# Minibinder design against yeast YLR179C

The target was the uncharacterized protein YLR179C from Saccharomyces cerevisiae.

Target sequence: MSSAIVAKLNKEDIIKDTVKDLAFEILGELSVSYVDSDDIKLGNPMPMEATQAAPTIKFTPFDKSQLSAEDKLALLMTDPDAPSRTEHKWSEVCHYIITDIPVEYGPGGDIAISGKGVVRNNYIGPGPPKNSGYHRYVFFLCKQPKGADSSTFTKVENIISWGYGTPGAGAYDYIKENNLQLVGANYYMVENTTVDFNYDM

Starting minibinder sequence: MKLKEASTKKQTQAASFSSEDGKNEFNVFKVEGTSEVMIQIFKELMFVENLYVDLEEEPLEDILKYLKKHSSKEIIEKYE

All structures and outcomes here were predicted computationally, and none was tested by experiment.

## 1. Thr8Phe, Glu44Phe, Phe47Ile

In the starting binder, loop residue Thr8 grazed target Val35, Ala53 and Ala54, loop residue Glu44 grazed target Trp90, and Phe47 in strand 4 rested on target Ile124 and Ile159. Predicted affinity was far lower with the three swaps. The candidate could not be placed reliably, so no contacts explained the drop, and the starting design remained the template.

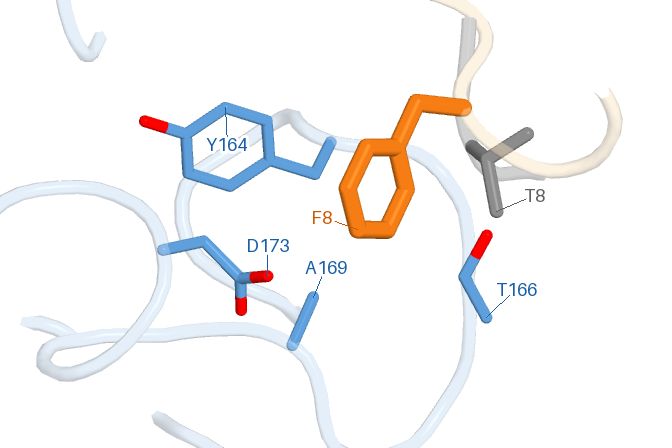
Thr8Phe with the old binder overlaid on the new pose, showing the old side chain in gray, the new in orange, and target Tyr164, Thr166, Ala169 and Asp173 in blue. The close-ups each come from a single predicted structure, whose polar contacts are dashed; only those that persist from model to model count as bonds in the text.

## 2. Thr8Met, Lys10Ala, Gln40Thr

Besides Thr8, this candidate replaced loop residue Lys10, which lay against target Val35 and formed a salt bridge with Asp36, and Gln40 in strand 3, which hydrogen-bonded to target Gln52 and the Pro126 backbone. The modelled interaction got much weaker. No dependable pose emerged; losing those polar links may have mattered, but no swap was tested alone.

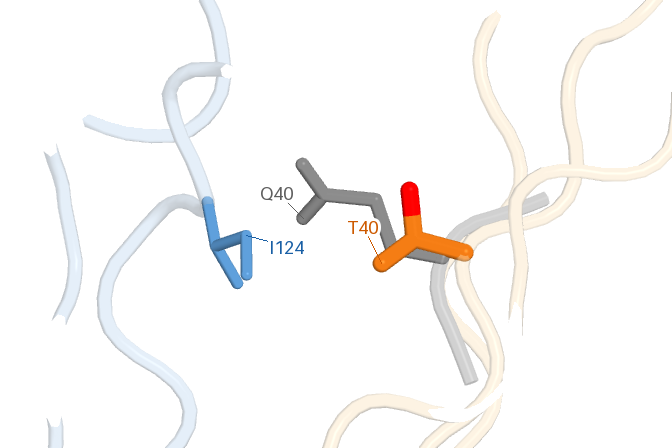
Gln40Thr near target Ile124, with the old binder overlaid on the new pose.

## 3. Thr8Phe, Ala15Trp, Glu44Tyr

Aromatics replaced the binder's lightly engaged Thr8 and Glu44, along with Ala15 in strand 1, which sat against target Asn198. Together they were predicted to destabilize the complex severely. The binder's placement was uncertain, leaving crowding by the rings as only a guess.

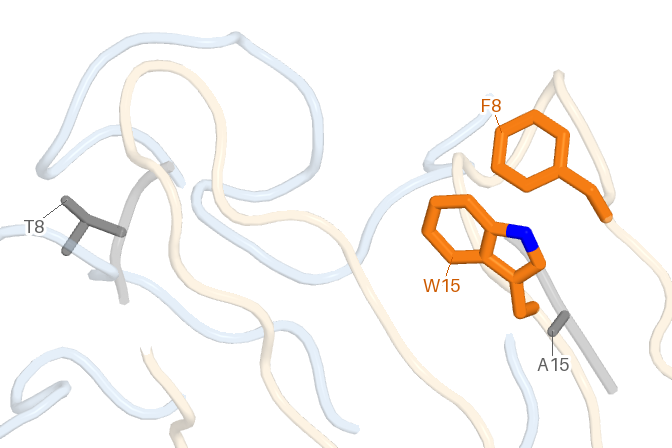
Thr8Phe and Ala15Trp, with the old binder overlaid on the new pose.

## 4. Gln11Met

Binder Gln11, in strand 1, leaned on target Gln52. Methionine gave higher predicted affinity, and this candidate became the template.

Met11 kept the same partner, and its flexible, nonpolar chain probably covered it at a lower cost in shed water. Nearby, binder Gln40 moved its hydrogen bond from the backbone of target Pro126 to that of Gly125, and binder Met38 eased away from target Gln52.

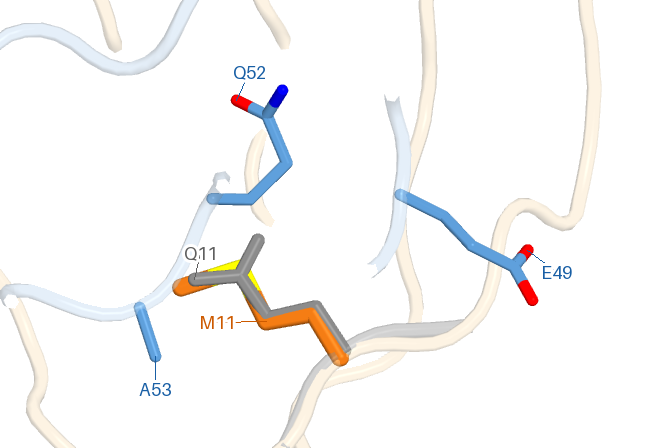
Gln11Met with target Glu49, Gln52 and Ala53.

## 5. Phe17Leu, Ser35Asn, Phe47Trp

Binder Phe17 in strand 1 skimmed target Lys130 and Asp196, loop residue Ser35 had no lasting contact, and Phe47 covered target Ile124 and Ile159. The set was predicted to be slightly beneficial, and all three swaps entered the template.

Trp47 covered the same isoleucines, Leu17 only brushed target Asp196, and Asn35 stayed unengaged. Binder Ala6 lost a backbone hydrogen bond to target Asn122. A larger ring may have suited the hydrophobic pair, though its contribution was not isolated.

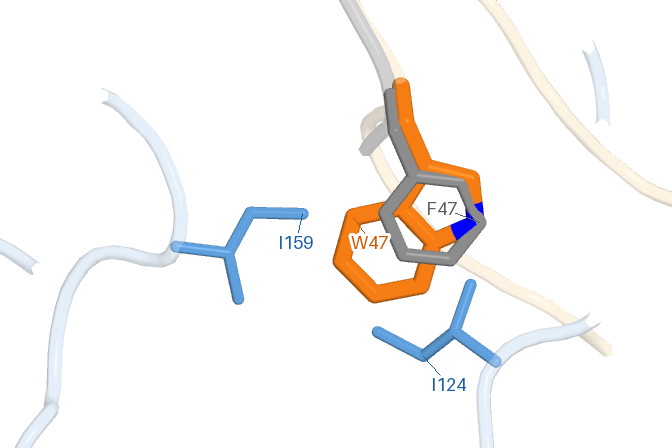
Phe47Trp with target Ile124 and Ile159.

## 6. Gln13Ala

In binder strand 1, Gln13 made a backbone hydrogen bond to target Glu49 and lay against target Phe197. Predicted affinity was probably lower with alanine, so the template stood. The hydrogen bond survived, but both Ala13 and binder Ser16 lacked packing with target Phe197, while binder Leu3 gained contact with target Val119, Arg120 and Asn121. A methyl group may have been too short here.

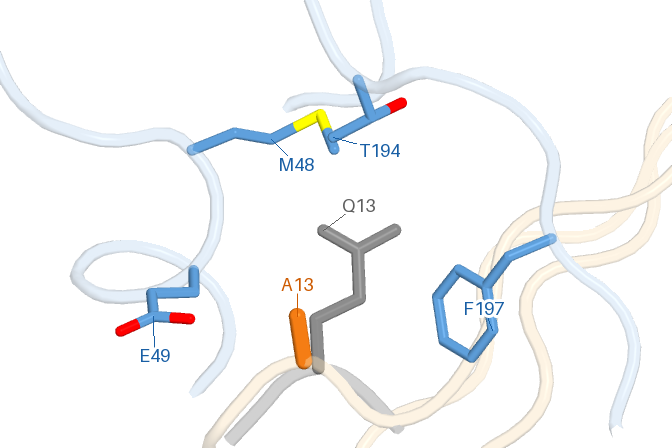
Gln13Ala with target Met48, Glu49, Thr194 and Phe197.

## 7. Phe29Gln

The ring of binder Phe29, in strand 2, rested against target Glu49 and Gln52. This single swap was predicted to be strongly deleterious. No trustworthy pose remained, suggesting that the ring supplied important packing despite its polar partners, or supported the binder's own fold.

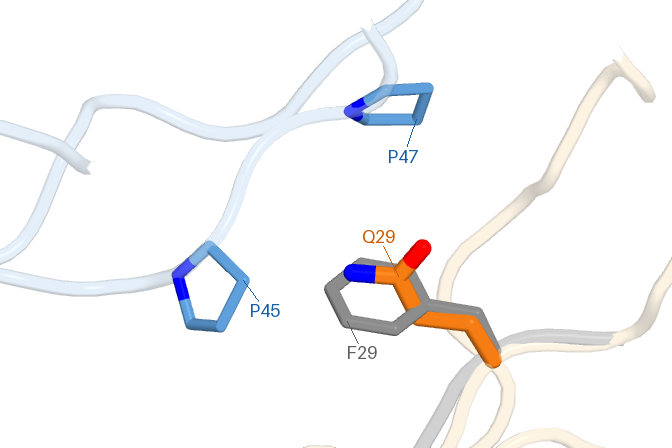
Phe29Gln near target Pro45 and Pro47, with the old binder overlaid on the new pose.

## 8. Met46Ile

Binder Met46, in strand 4, contacted target Trp90 and Ile160. With isoleucine the modelled interaction got stronger, and the swap was carried forward. The partners were unchanged, so the gain may have come from a stiffer, β-branched side chain that favors strands while still covering this hydrophobic patch.

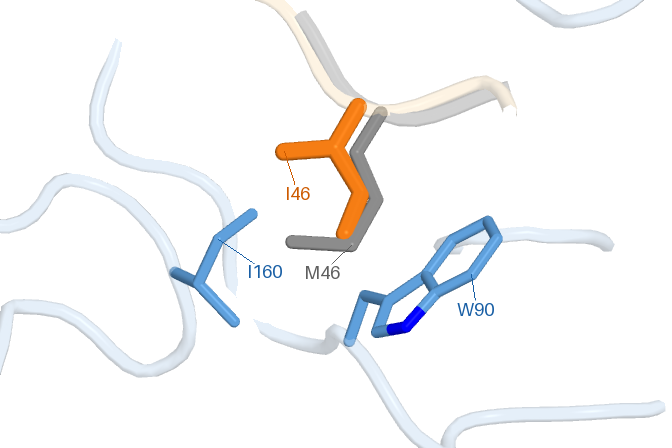
Met46Ile with target Trp90 and Ile160.

## 9. Leu64Ser

Leu64, in the binder's helix, touched target Asn198. Serine was predicted to be neutral and was not kept. Ser64 hydrogen-bonded to that asparagine, binder Leu17 also met it, and binder Lys30 engaged target Tyr199. These contacts plausibly offset the lost leucine packing.

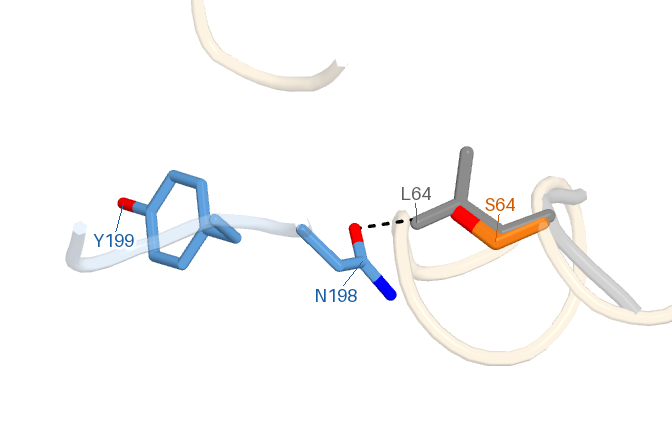
Leu64Ser with target Asn198 and Tyr199.

## 10. Glu5Ser, Lys9Gly, Ala14Val

All three binder residues made only light contact: loop Glu5 with target Asn122, loop Lys9 with target Val35 and Ala53, and Ala14 in strand 1 with target Phe197 through Tyr199. The candidate had lower predicted affinity than the template.

Val14 made a backbone hydrogen bond to target Tyr199, and its neighbors gained contacts. However, binder Lys4, Ala6 and Ser7 lost their links to target Asn122, Tyr123 and Ala54, respectively. Loosening this N-terminal loop likely outweighed the gains.

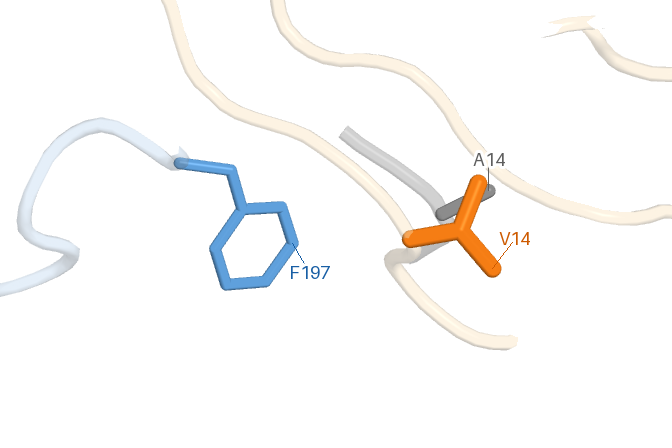
Ala14Val with target Phe197.

## 11. Glu5Ser, Met38Asn, Asn50Gly

Binder Glu5 grazed target Asn122, Met38 in strand 3 grazed target Gln52, and Asn50 in strand 4 skimmed target Tyr123 through Gly125. The swaps were predicted to destabilize the complex.

Ser5 kept its light touch, but Asn38 and Gly50 disengaged. Binder Lys4 and Ser16 lost backbone hydrogen bonds to target Asn122 and Phe197, for which new bonds to target Tyr199 and Asp200 apparently did not compensate.

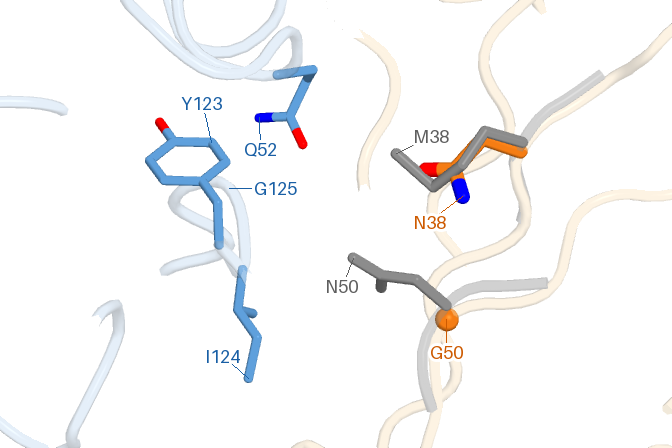
Asn50Gly and Met38Asn with target Gln52, Tyr123, Ile124 and Gly125.

## 12. Lys4Ile, Asn27Met, Trp47Phe

Binder loop residue Lys4 made a backbone hydrogen bond to target Asn122, Asn27 in strand 2 brushed target Met48, Gly127 and Asn192, and Trp47 covered target Ile124 and Ile159. The modelled interaction became far weaker, with no reliable pose to interpret. Earlier templates had tolerated Phe47, so that reversion alone seemed an unlikely cause.

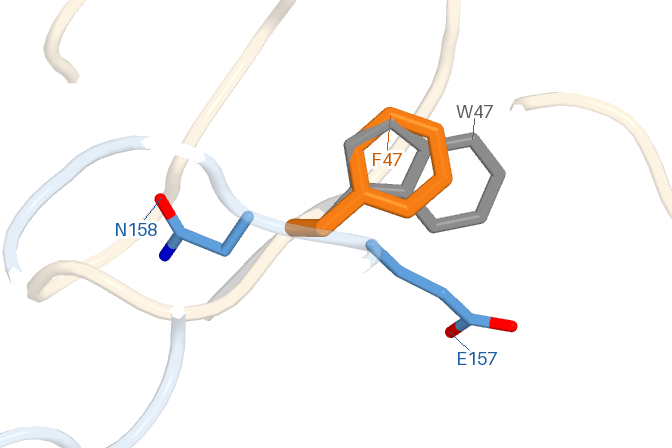
Trp47Phe near target Glu157 and Asn158, with the old binder overlaid on the new pose.

## 13. Lys9Val

In the binder's N-terminal loop, Lys9 made glancing contact with target Val35 and Ala53. Valine was predicted to be deleterious. It touched the same residues, but binder Lys4, Ala6 and Lys10 lost contacts with target Asn122, Tyr123 and Val35, despite added packing elsewhere. Branching close to the backbone may have distorted the loop.

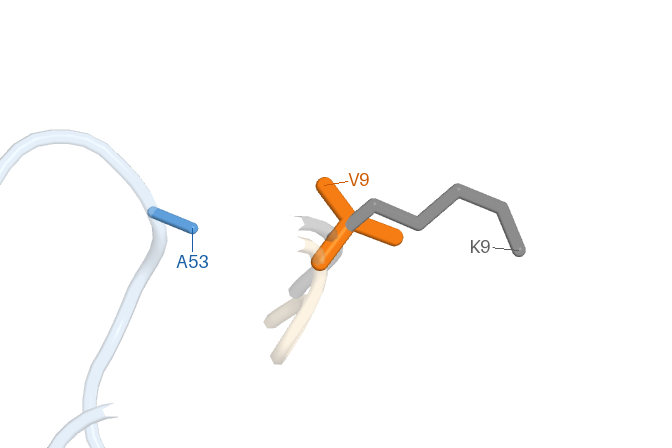
Lys9Val with target Ala53.

## 14. Ser7Ile, Met11Phe, Leu60Val

Binder loop residue Ser7 paired backbone to backbone with target Ala54, Met11 lay on target Gln52, and helix residue Leu60 just reached target Tyr199. Predicted affinity came out far lower.

The binder shifted: Phe11 met target Gln52 and Ala53 and Val60 met target Phe197, but Ile7 disengaged and the loop lost contacts with target Asn122 and Tyr123. That displacement likely contributed, though no single swap could be blamed.

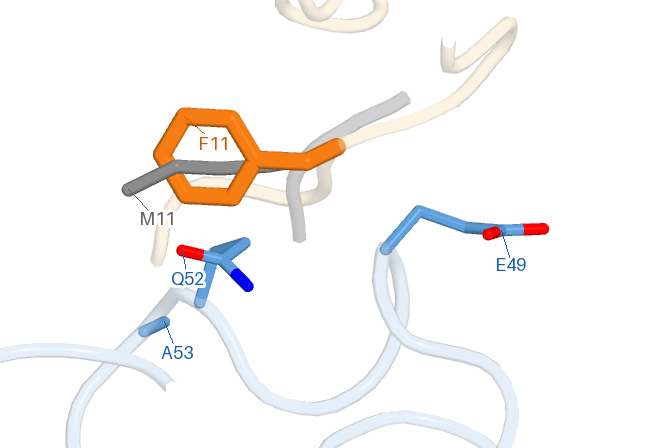
Met11Phe with target Glu49, Gln52 and Ala53.

## 15. Met11Tyr

This candidate changed only binder Met11, the strand 1 partner of target Gln52. The modelled interaction got weaker. Tyr11 additionally reached target Ala53, and binder Ser7 found new partners, but binder Lys4, Ala6 and Lys10 lost contacts with target Asn122, Tyr123 and Val35. As with phenylalanine, a rigid ring may have pushed the adjoining loop out of place.

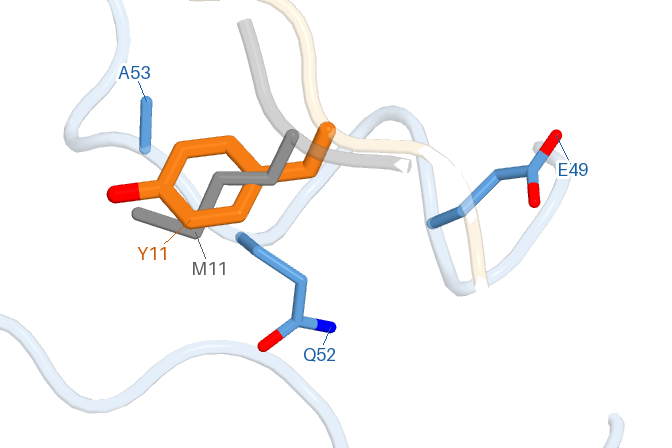
Met11Tyr with target Glu49, Gln52 and Ala53.

## 16. Gln13Trp

Binder Gln13 lay against target Phe197, with its backbone hydrogen-bonded to target Glu49. Predicted affinity was essentially unchanged with tryptophan, and the template was retained.

Trp13 kept the bond and leaned on target Glu49 and Thr194 instead. Binder Ser16 lost its hydrogen bond to target Lys130, and binder Glu25 approached the like-charged target Asp196, so gains and losses probably cancelled.

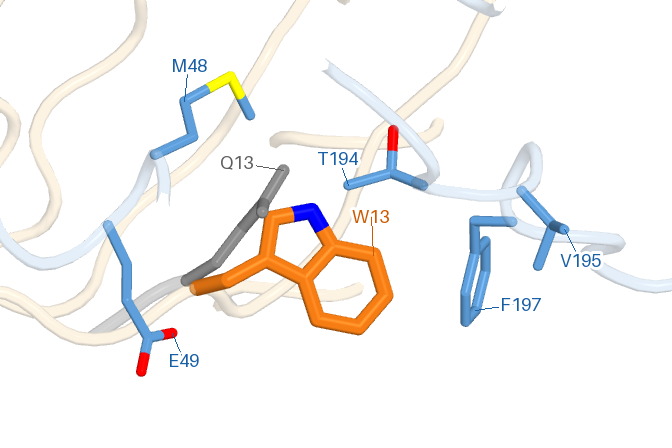
Gln13Trp with target Met48, Glu49, Thr194, Val195 and Phe197.

## Final design

Candidate 8 was the best overall, carrying Gln11Met, Phe17Leu, Ser35Asn, Met46Ile and Phe47Trp. Its interface was modelled confidently, and its predicted affinity was far higher than the starting design's.

Final sequence: MKLKEASTKKMTQAASLSSEDGKNEFNVFKVEGTNEVMIQIFKELIWVENLYVDLEEEPLEDILKYLKKHSSKEIIEKYE

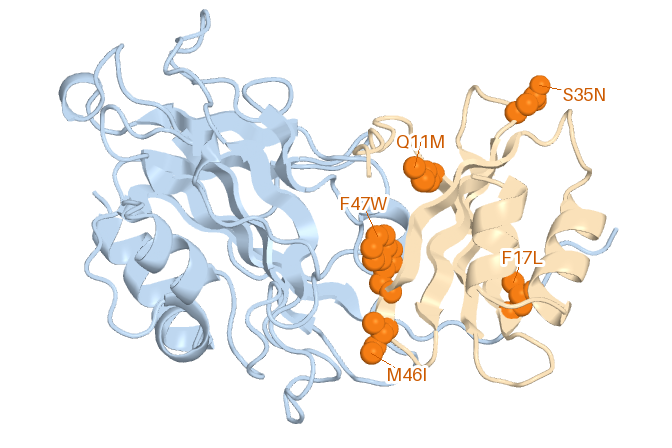
The final complex, with the target pale blue, the binder pale orange, and side chains that differ from the start as orange spheres.

## What the target wants from a binder

The predictions favored hydrophobic residues in binder strand 4: isoleucine at 46 against target Trp90 and Ile160, and an aromatic at 47 over target Ile124 and Ile159. Around target Gln52, they favored a flexible methionine at binder position 11 and phenylalanine at 29, with Gln40 supplying hydrogen bonds.

The best model also kept the binder's N-terminal loop on target Asn122, Tyr123 and Ala54, the salt bridge from binder Lys10 to target Asp36, and hydrogen bonds from binder Ser16 to target Lys130, Thr194 and the Phe197 backbone. Binder position 13 accepted glutamine or tryptophan, and 64 accepted leucine or serine.

The predictions disfavored glutamine at binder position 29, tyrosine at 11, valine at 9 and probably alanine at 13. They also argued against gaining contacts elsewhere at the expense of the N-terminal loop, a trade that repeatedly accompanied lower predicted affinity.